# Mutations in a minibinder against a bacterial DUF4198 domain-containing protein

The target was a bacterial DUF4198 domain-containing protein.

Target sequence: MKGMLKCVGLSAVLVATTAFAHHGWSEYDSSKALQLQGTIEESGYSHPHGFVRLKTADKTWNVVLAPPSRMENRGLTKEMLKVGNQASVVGYQNRSKPEELRAERITIGDKTTELR

Starting binder sequence: SRAEEEARKAILKPILLRRLIRRVRKYASNKRTRRRLIRIVREYQRNPGADAYEFYLQMASVIKRQMRKSSKRERRRLMKILKLLRYFMDKVGW

Computed backbone of the complex, before any changes:
Amino acid sequence: MKGMLKCVGLSAVLVATTAFAHHGWSEYDSSKALQLQGTIEESGYSHPHGFVRLKTADKTWNVVLAPPSRMENRGLTKEMLKVGNQASVVGYQNRSKPEELRAERITIGDKTTELR
Amino acid sequence: SRAEEEARKAILKPILLRRLIRRVRKYASNKRTRRRLIRIVREYQRNPGADAYEFYLQMASVIKRQMRKSSKRERRRLMKILKLLRYFMDKVGW
Repeated sequence: MKGMLKCVGLSAVLVATTAFAHHGWSEYDSSKALQLQGTIEESGYSHPHGFVRLKTADKTWNVVLAPPSRMENRGLTKEMLKVGNQASVVGYQNRSKPEELRAERITIGDKTTELR
Repeated sequence: SRAEEEARKAILKPILLRRLIRRVRKYASNKRTRRRLIRIVREYQRNPGADAYEFYLQMASVIKRQMRKSSKRERRRLMKILKLLRYFMDKVGW
């Protein structure tokens, strides 16, 4: 440990602390992108981030979206997220919450919005 | 790339948190509220595992509570703090 501190604080110990982008994308399994398709049963368009509950064939997912300003700037409106709309998402499952997915991309109708 | 994005966020985070403290000092006129907001930011800075979502909720709760008992002028000043907090969430926190 002492020798690693002498070698400038970019060692494995410092790397463990740098993962602290504070429960950002690191909480999700980035090794396996999932694609979901289903119907929006509930949605939110508020700070600090939006969400949809997406009913798929297998189960209902809690889909984490982007902050409202990012969604609006990229053309994903609150109206597009209304209950009953069909949506397709690509994202990554939470490592510890099997029904939660953070979306990198969402498609409603013929519009695909990048959320990352 | 995603690695480049995470590196940019790591550089930007301390800059925005320092800016947030400065804005709290400038625009939060009530001393108790100002001290509480600064304490929340400093605790977030010191804890590498801190949840940015929880940080937002703590800050926003204090700001909005103060806004409810403030003049129109003071509410506009407090909104400047809240806007920077939301920008932080967009660029770094989320």

Every statement about binding rests on a prediction, and the structures too were computed rather than measured.

## 1. A7L+R86W

Binder R86, in helix 4, lay against target H47, while A7 in helix 1 had no steady target contact. The design was predicted to bind worse than the start, which remained the working design. No reliable pose emerged, so contacts could not explain the loss.

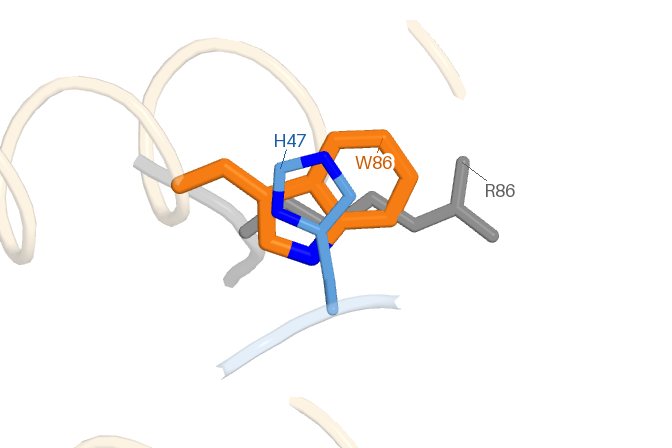
R86W beside target H47, with the old side chain in gray, the new one in orange and the target in blue. The close-ups each come from a single predicted structure, whose polar contacts are dashed; only those that persist from model to model count as bonds in the text.

## 2. R2L+Y44Q

Binder R2, in helix 1, hydrogen-bonded to target Y92, formed a salt bridge with E104 and rested against the like-charged R116; binder Y44 in helix 2 had no stable partner. Computed binding went down sharply, and the binder could not be placed with confidence. Leucine cannot make arginine's polar contacts, a plausible cost, although Y44Q may also have contributed.

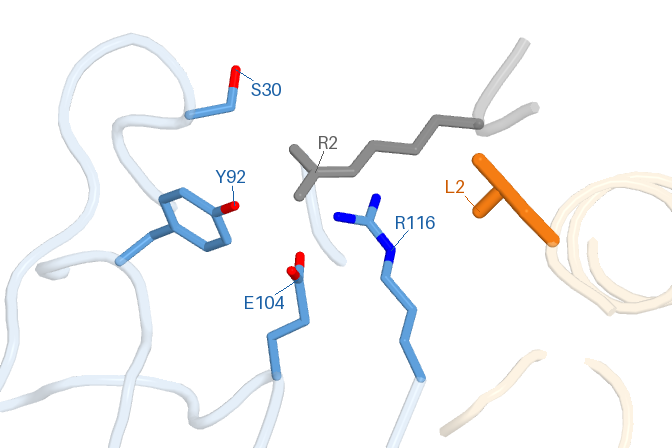
R2L, overlaid on the earlier pose, with target Y92, E104 and R116.

## 3. Y44Q+R86V

Y44Q recurred, now with valine replacing the binder arginine that touched target H47. This design scored far below the working design. Its pose was uncertain, but β-branched valine is short and poorly suited to helices, and the tyrosine may have supported the binder's fold.

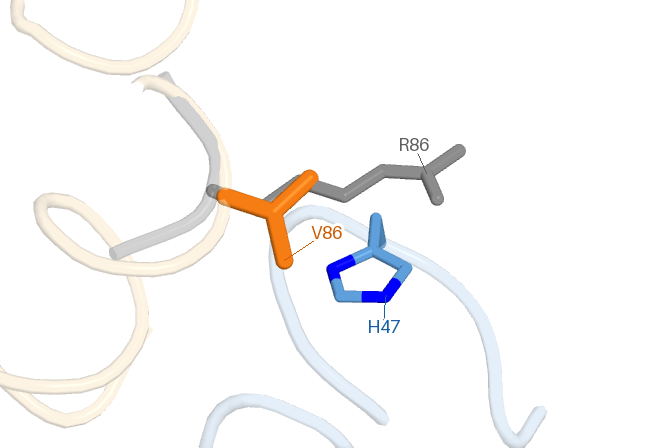
R86V, overlaid on the earlier pose, with target H47.

## 4. E5D+D51E+R86M

Binder E5 formed a salt bridge with target R116, binder loop residue D51 lay against target H23, and R86 met target H47. The modelled interface deteriorated greatly. With no dependable pose and three contact positions altered together, the cause remained unresolved.

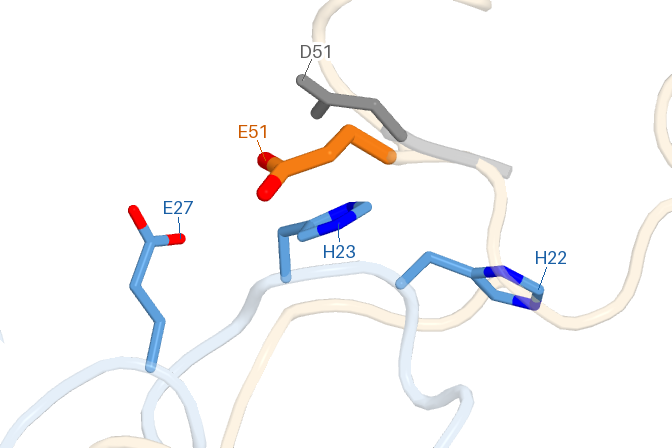
D51E, overlaid on the earlier pose, with target H22, H23 and E27.

## 5. E54V+R86W

Binder E54, in helix 3, made no lasting target contact, and R86 again started against target H47. Predicted affinity was higher, and this became the working design. The pose shifted: W86 packed against H47, V54 stayed clear of the target, and binder D51 left target H23. An indole offers histidine a broad aromatic face, which may have helped. However, R86W had also appeared in design 1, so the accompanying mutation evidently mattered.

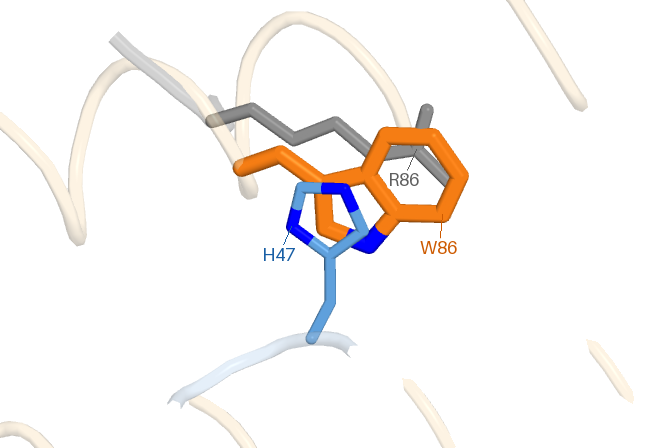
R86W beside target H47.

## 6. A7L+W86Y

Tyrosine replaced the binder tryptophan on target H47, and leucine replaced the noncontacting A7. The pair was predicted to bind far worse. No trustworthy pose was obtained; the smaller ring may have covered H47 less well, but A7L was also a suspect, given design 1.

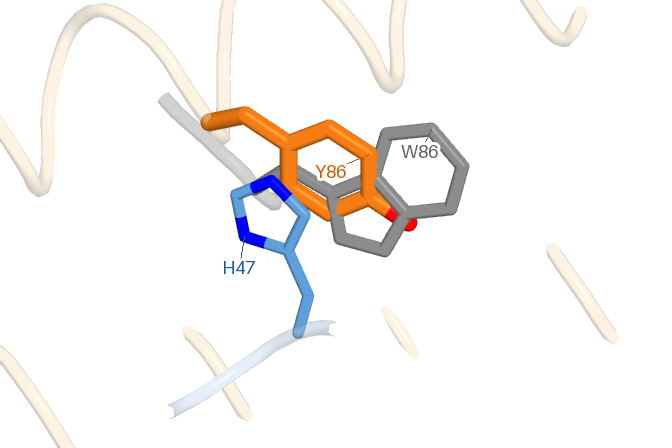
W86Y beside target H47.

## 7. R2K+W86Q

In the working design, binder R2 paired with target E104 and touched R116, while binder W86 covered target H47. Computed binding fell steeply, leaving the pose undetermined. Lysine keeps the charge but lacks arginine's flat hydrogen-bonding group, and glutamine has no ring; either loss could have mattered.

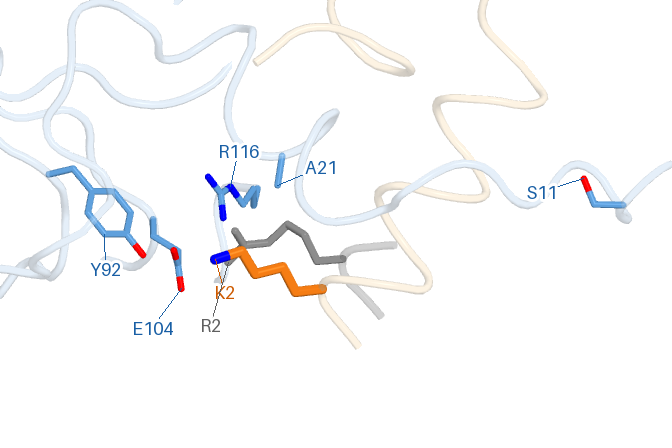
R2K with target Y92, E104 and R116.

## 8. A7M+D90Q

Binder D90, in helix 4, touched target P67, hydrogen-bonded to S69 and held R70 through a salt bridge and a backbone hydrogen bond. Binder A7 still had no partner. Predicted affinity was much lower. The placement was unreliable, but removing the charge opposite R70 was a likely cost, possibly compounded by extra bulk at position 7.

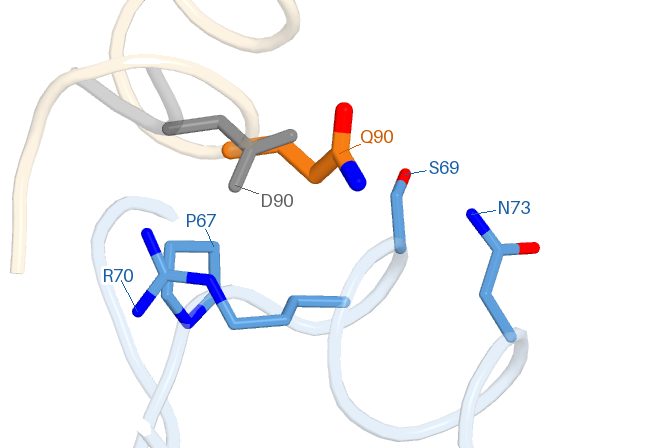
D90Q with target P67, S69 and R70.

## 9. Y53D+G93A

Binder Y53, in helix 3, packed against target P48 and H49, whereas G93 in helix 4 had no consistent target contact. The modelled interface improved, and both mutations were carried forward. In a shifted pose, D53 hydrogen-bonded to H49 and A93 grazed target H23, G24 and R102.

The binder's terminal W94 gained packing against target W25, L65 and R70 but lost its backbone-mediated hydrogen bonds with L65 and R102. Binder D90 also lost its bond to target S69. A polar partner for H49 and fuller enclosure of W94 may have outweighed these losses, although neither mutation was tested alone.

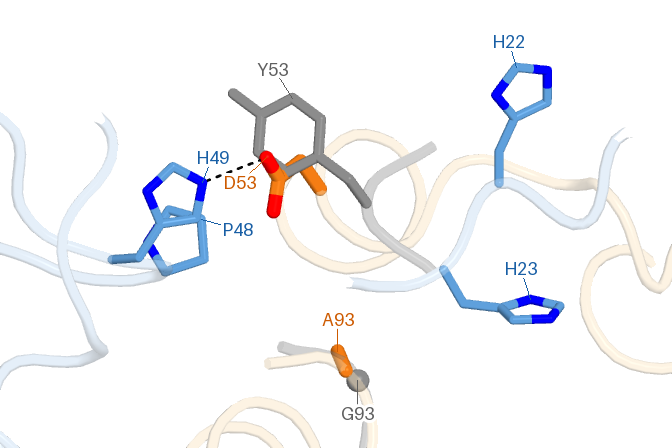
Y53D+G93A with target H22, H23, P48 and H49.

## 10. D51S+A93F

Binder D51 now lacked a steady partner, and A93 lightly touched target H23, G24 and R102. The design scored far below the working design. S51 brushed target A21, while F93 packed against G24 and made a backbone hydrogen bond to R102. Binder W94, however, lost its packing against target R70 and its hydrogen bond to the L115 backbone, suggesting that the bulky phenylalanine disturbed its neighbour.

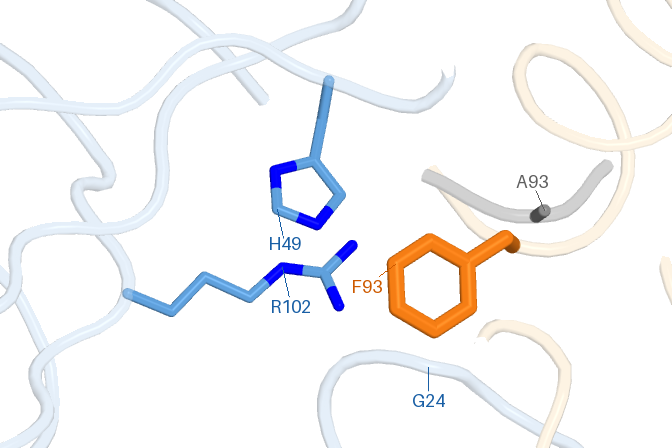
A93F with target G24, H49 and R102.

## 11. E5D+A50L+A52L

Binder E5 only grazed target R116, loop residue A50 grazed target H22, and A52 in helix 3 had no regular target contact. Computed binding went down markedly. D5 lost touch with R116, L50 skimmed H22, L52 skimmed target H22 and H23, and binder W94 gained a backbone hydrogen bond to target R70. These small changes did not explain so large a drop.

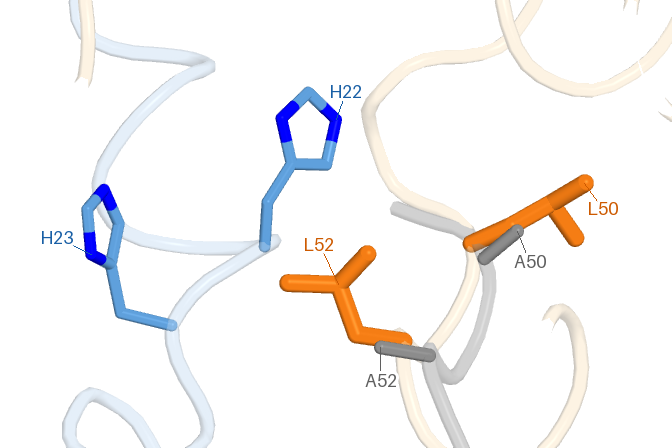
A50L+A52L with target H22 and H23.

## 12. K13G+G49N

Binder K13, in helix 1, had no persistent target contact, and loop residue G49 brushed target H22. Predicted affinity was essentially unchanged, and the working design was retained. The pose shifted, N49 brushed target H23, and binder W94 gained a backbone hydrogen bond to target R102. Both mutated sites appeared peripheral.

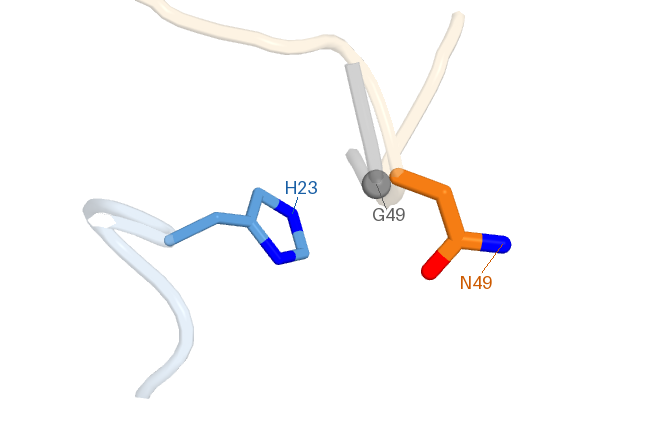
G49N with target H23, the old binder overlaid on the new pose.

## 13. D51W+W86S

Tryptophan replaced the binder's unengaged D51, and serine replaced W86 against target H47. The result was predicted to bind far worse and had no well-defined pose. Serine probably left H47 uncovered, consistent with the other replacements of W86, though the bulky loop residue may have added to the loss.

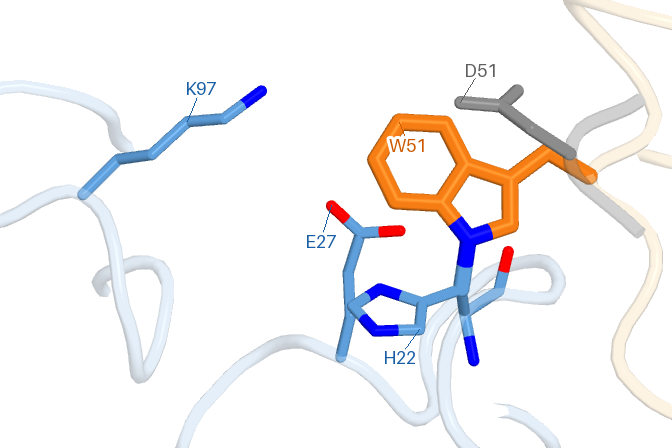
D51W with target H22, E27 and K97.

## 14. E5D+V24A+L57F

Binder E5 made glancing contact with target R116; V24 in helix 1 and L57 in helix 3 had no steady target partners. This combination scored above the working design and replaced it. F57 packed against target P48, D5 and A24 made no stable target contacts, and binder W94 gained a backbone hydrogen bond to target R102. Aromatic rings stack well on proline, making F57 a plausible contributor, although its effect was not isolated.

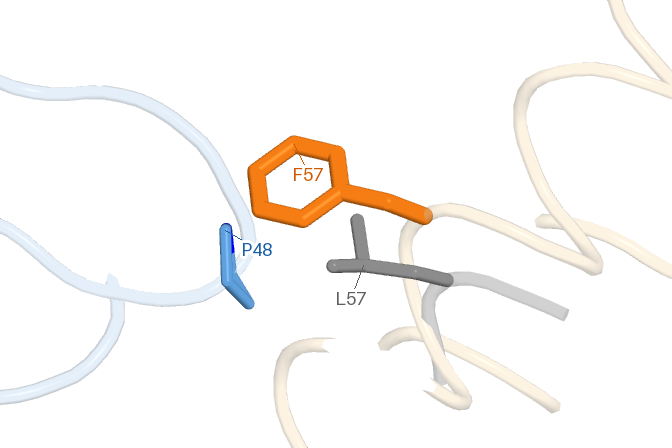
L57F beside target P48.

## 15. F57A+M79Q+L84G

Binder F57 rested on target P48, while M79 and L84 in helix 4 lay outside the interface. The modelled interface deteriorated. A57 no longer reached P48, although binder W94 gained packing against target H49. This fitted a role for the phenyl ring, but replacing two hydrophobic residues, one with glycine, could also have weakened helix 4.

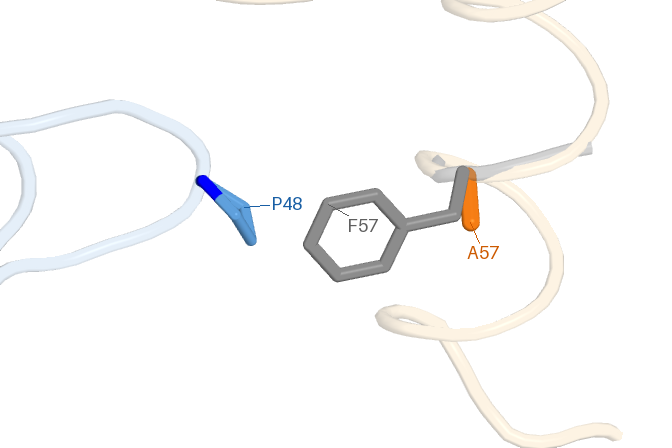
F57A beside target P48.

## 16. R2L+E6Q+K13Y

Binder R2 engaged target Y92, E104 and R116, whereas E6 and K13, also in helix 1, had no lasting target contacts. Predicted affinity was lower. L2 merely brushed R116, Q6 grazed target H23, and Y13 packed against target F20. The new contacts apparently did not make up for arginine's lost hydrogen bond and salt bridge.

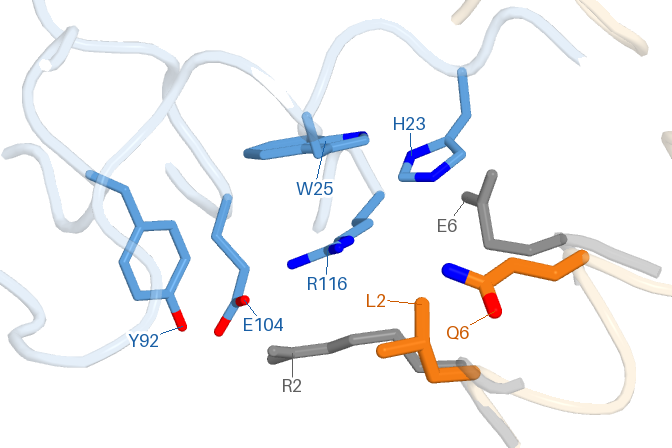
R2L+E6Q with target H23, Y92, E104 and R116.

## Final design and target preferences

The best was design 14, which carried E5D+V24A+Y53D+E54V+L57F+R86W+G93A. It was predicted to bind far better than the start, with a confidently modelled interface.

Final binder sequence: SRAEDEARKAILKPILLRRLIRRARKYASNKRTRRRLIRIVREYQRNPGADADVFYFQMASVIKRQMRKSSKRERRRLMKILKLLWYFMDKVAW

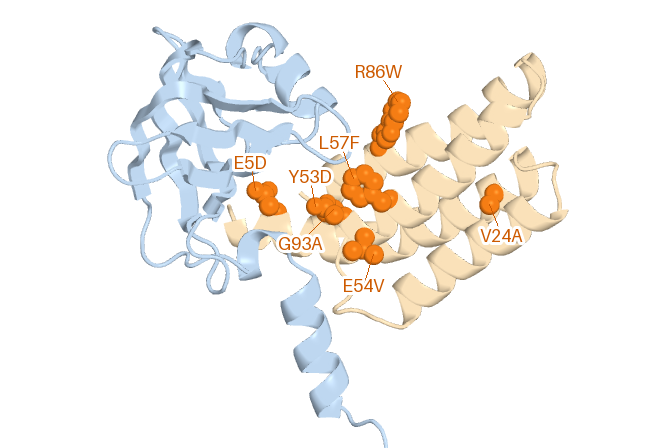
The final complex, with the target in pale blue, the binder in pale orange and side chains that differ from the start as orange spheres.

The predictions favored aromatic and hydrophobic cover for the target's H47–H49 loop: binder W86 on H47, Y56 on H47 and P48, and F57 and M89 on P48, with D53 supplying a hydrogen bond to H49. They also favored complementary charges, namely binder R2 at target E104 and Y92, despite the nearby R116, and binder D90 at target R70. Binder W94 nestled among target W25, V64–P67, R70, R102 and L115. Like Y56 and M89, it was never mutated, so its importance was inferred from contacts alone.

Computed binding went down whenever binder R2, F57, W86 or D90 was replaced, even conservatively. It also fell in designs with larger side chains at binder position 7, leucines at 50 and 52, glutamine at 44 or phenylalanine at 93. Because mutations always came in combination, these are changes the predictions suggest avoiding, with their individual costs unresolved.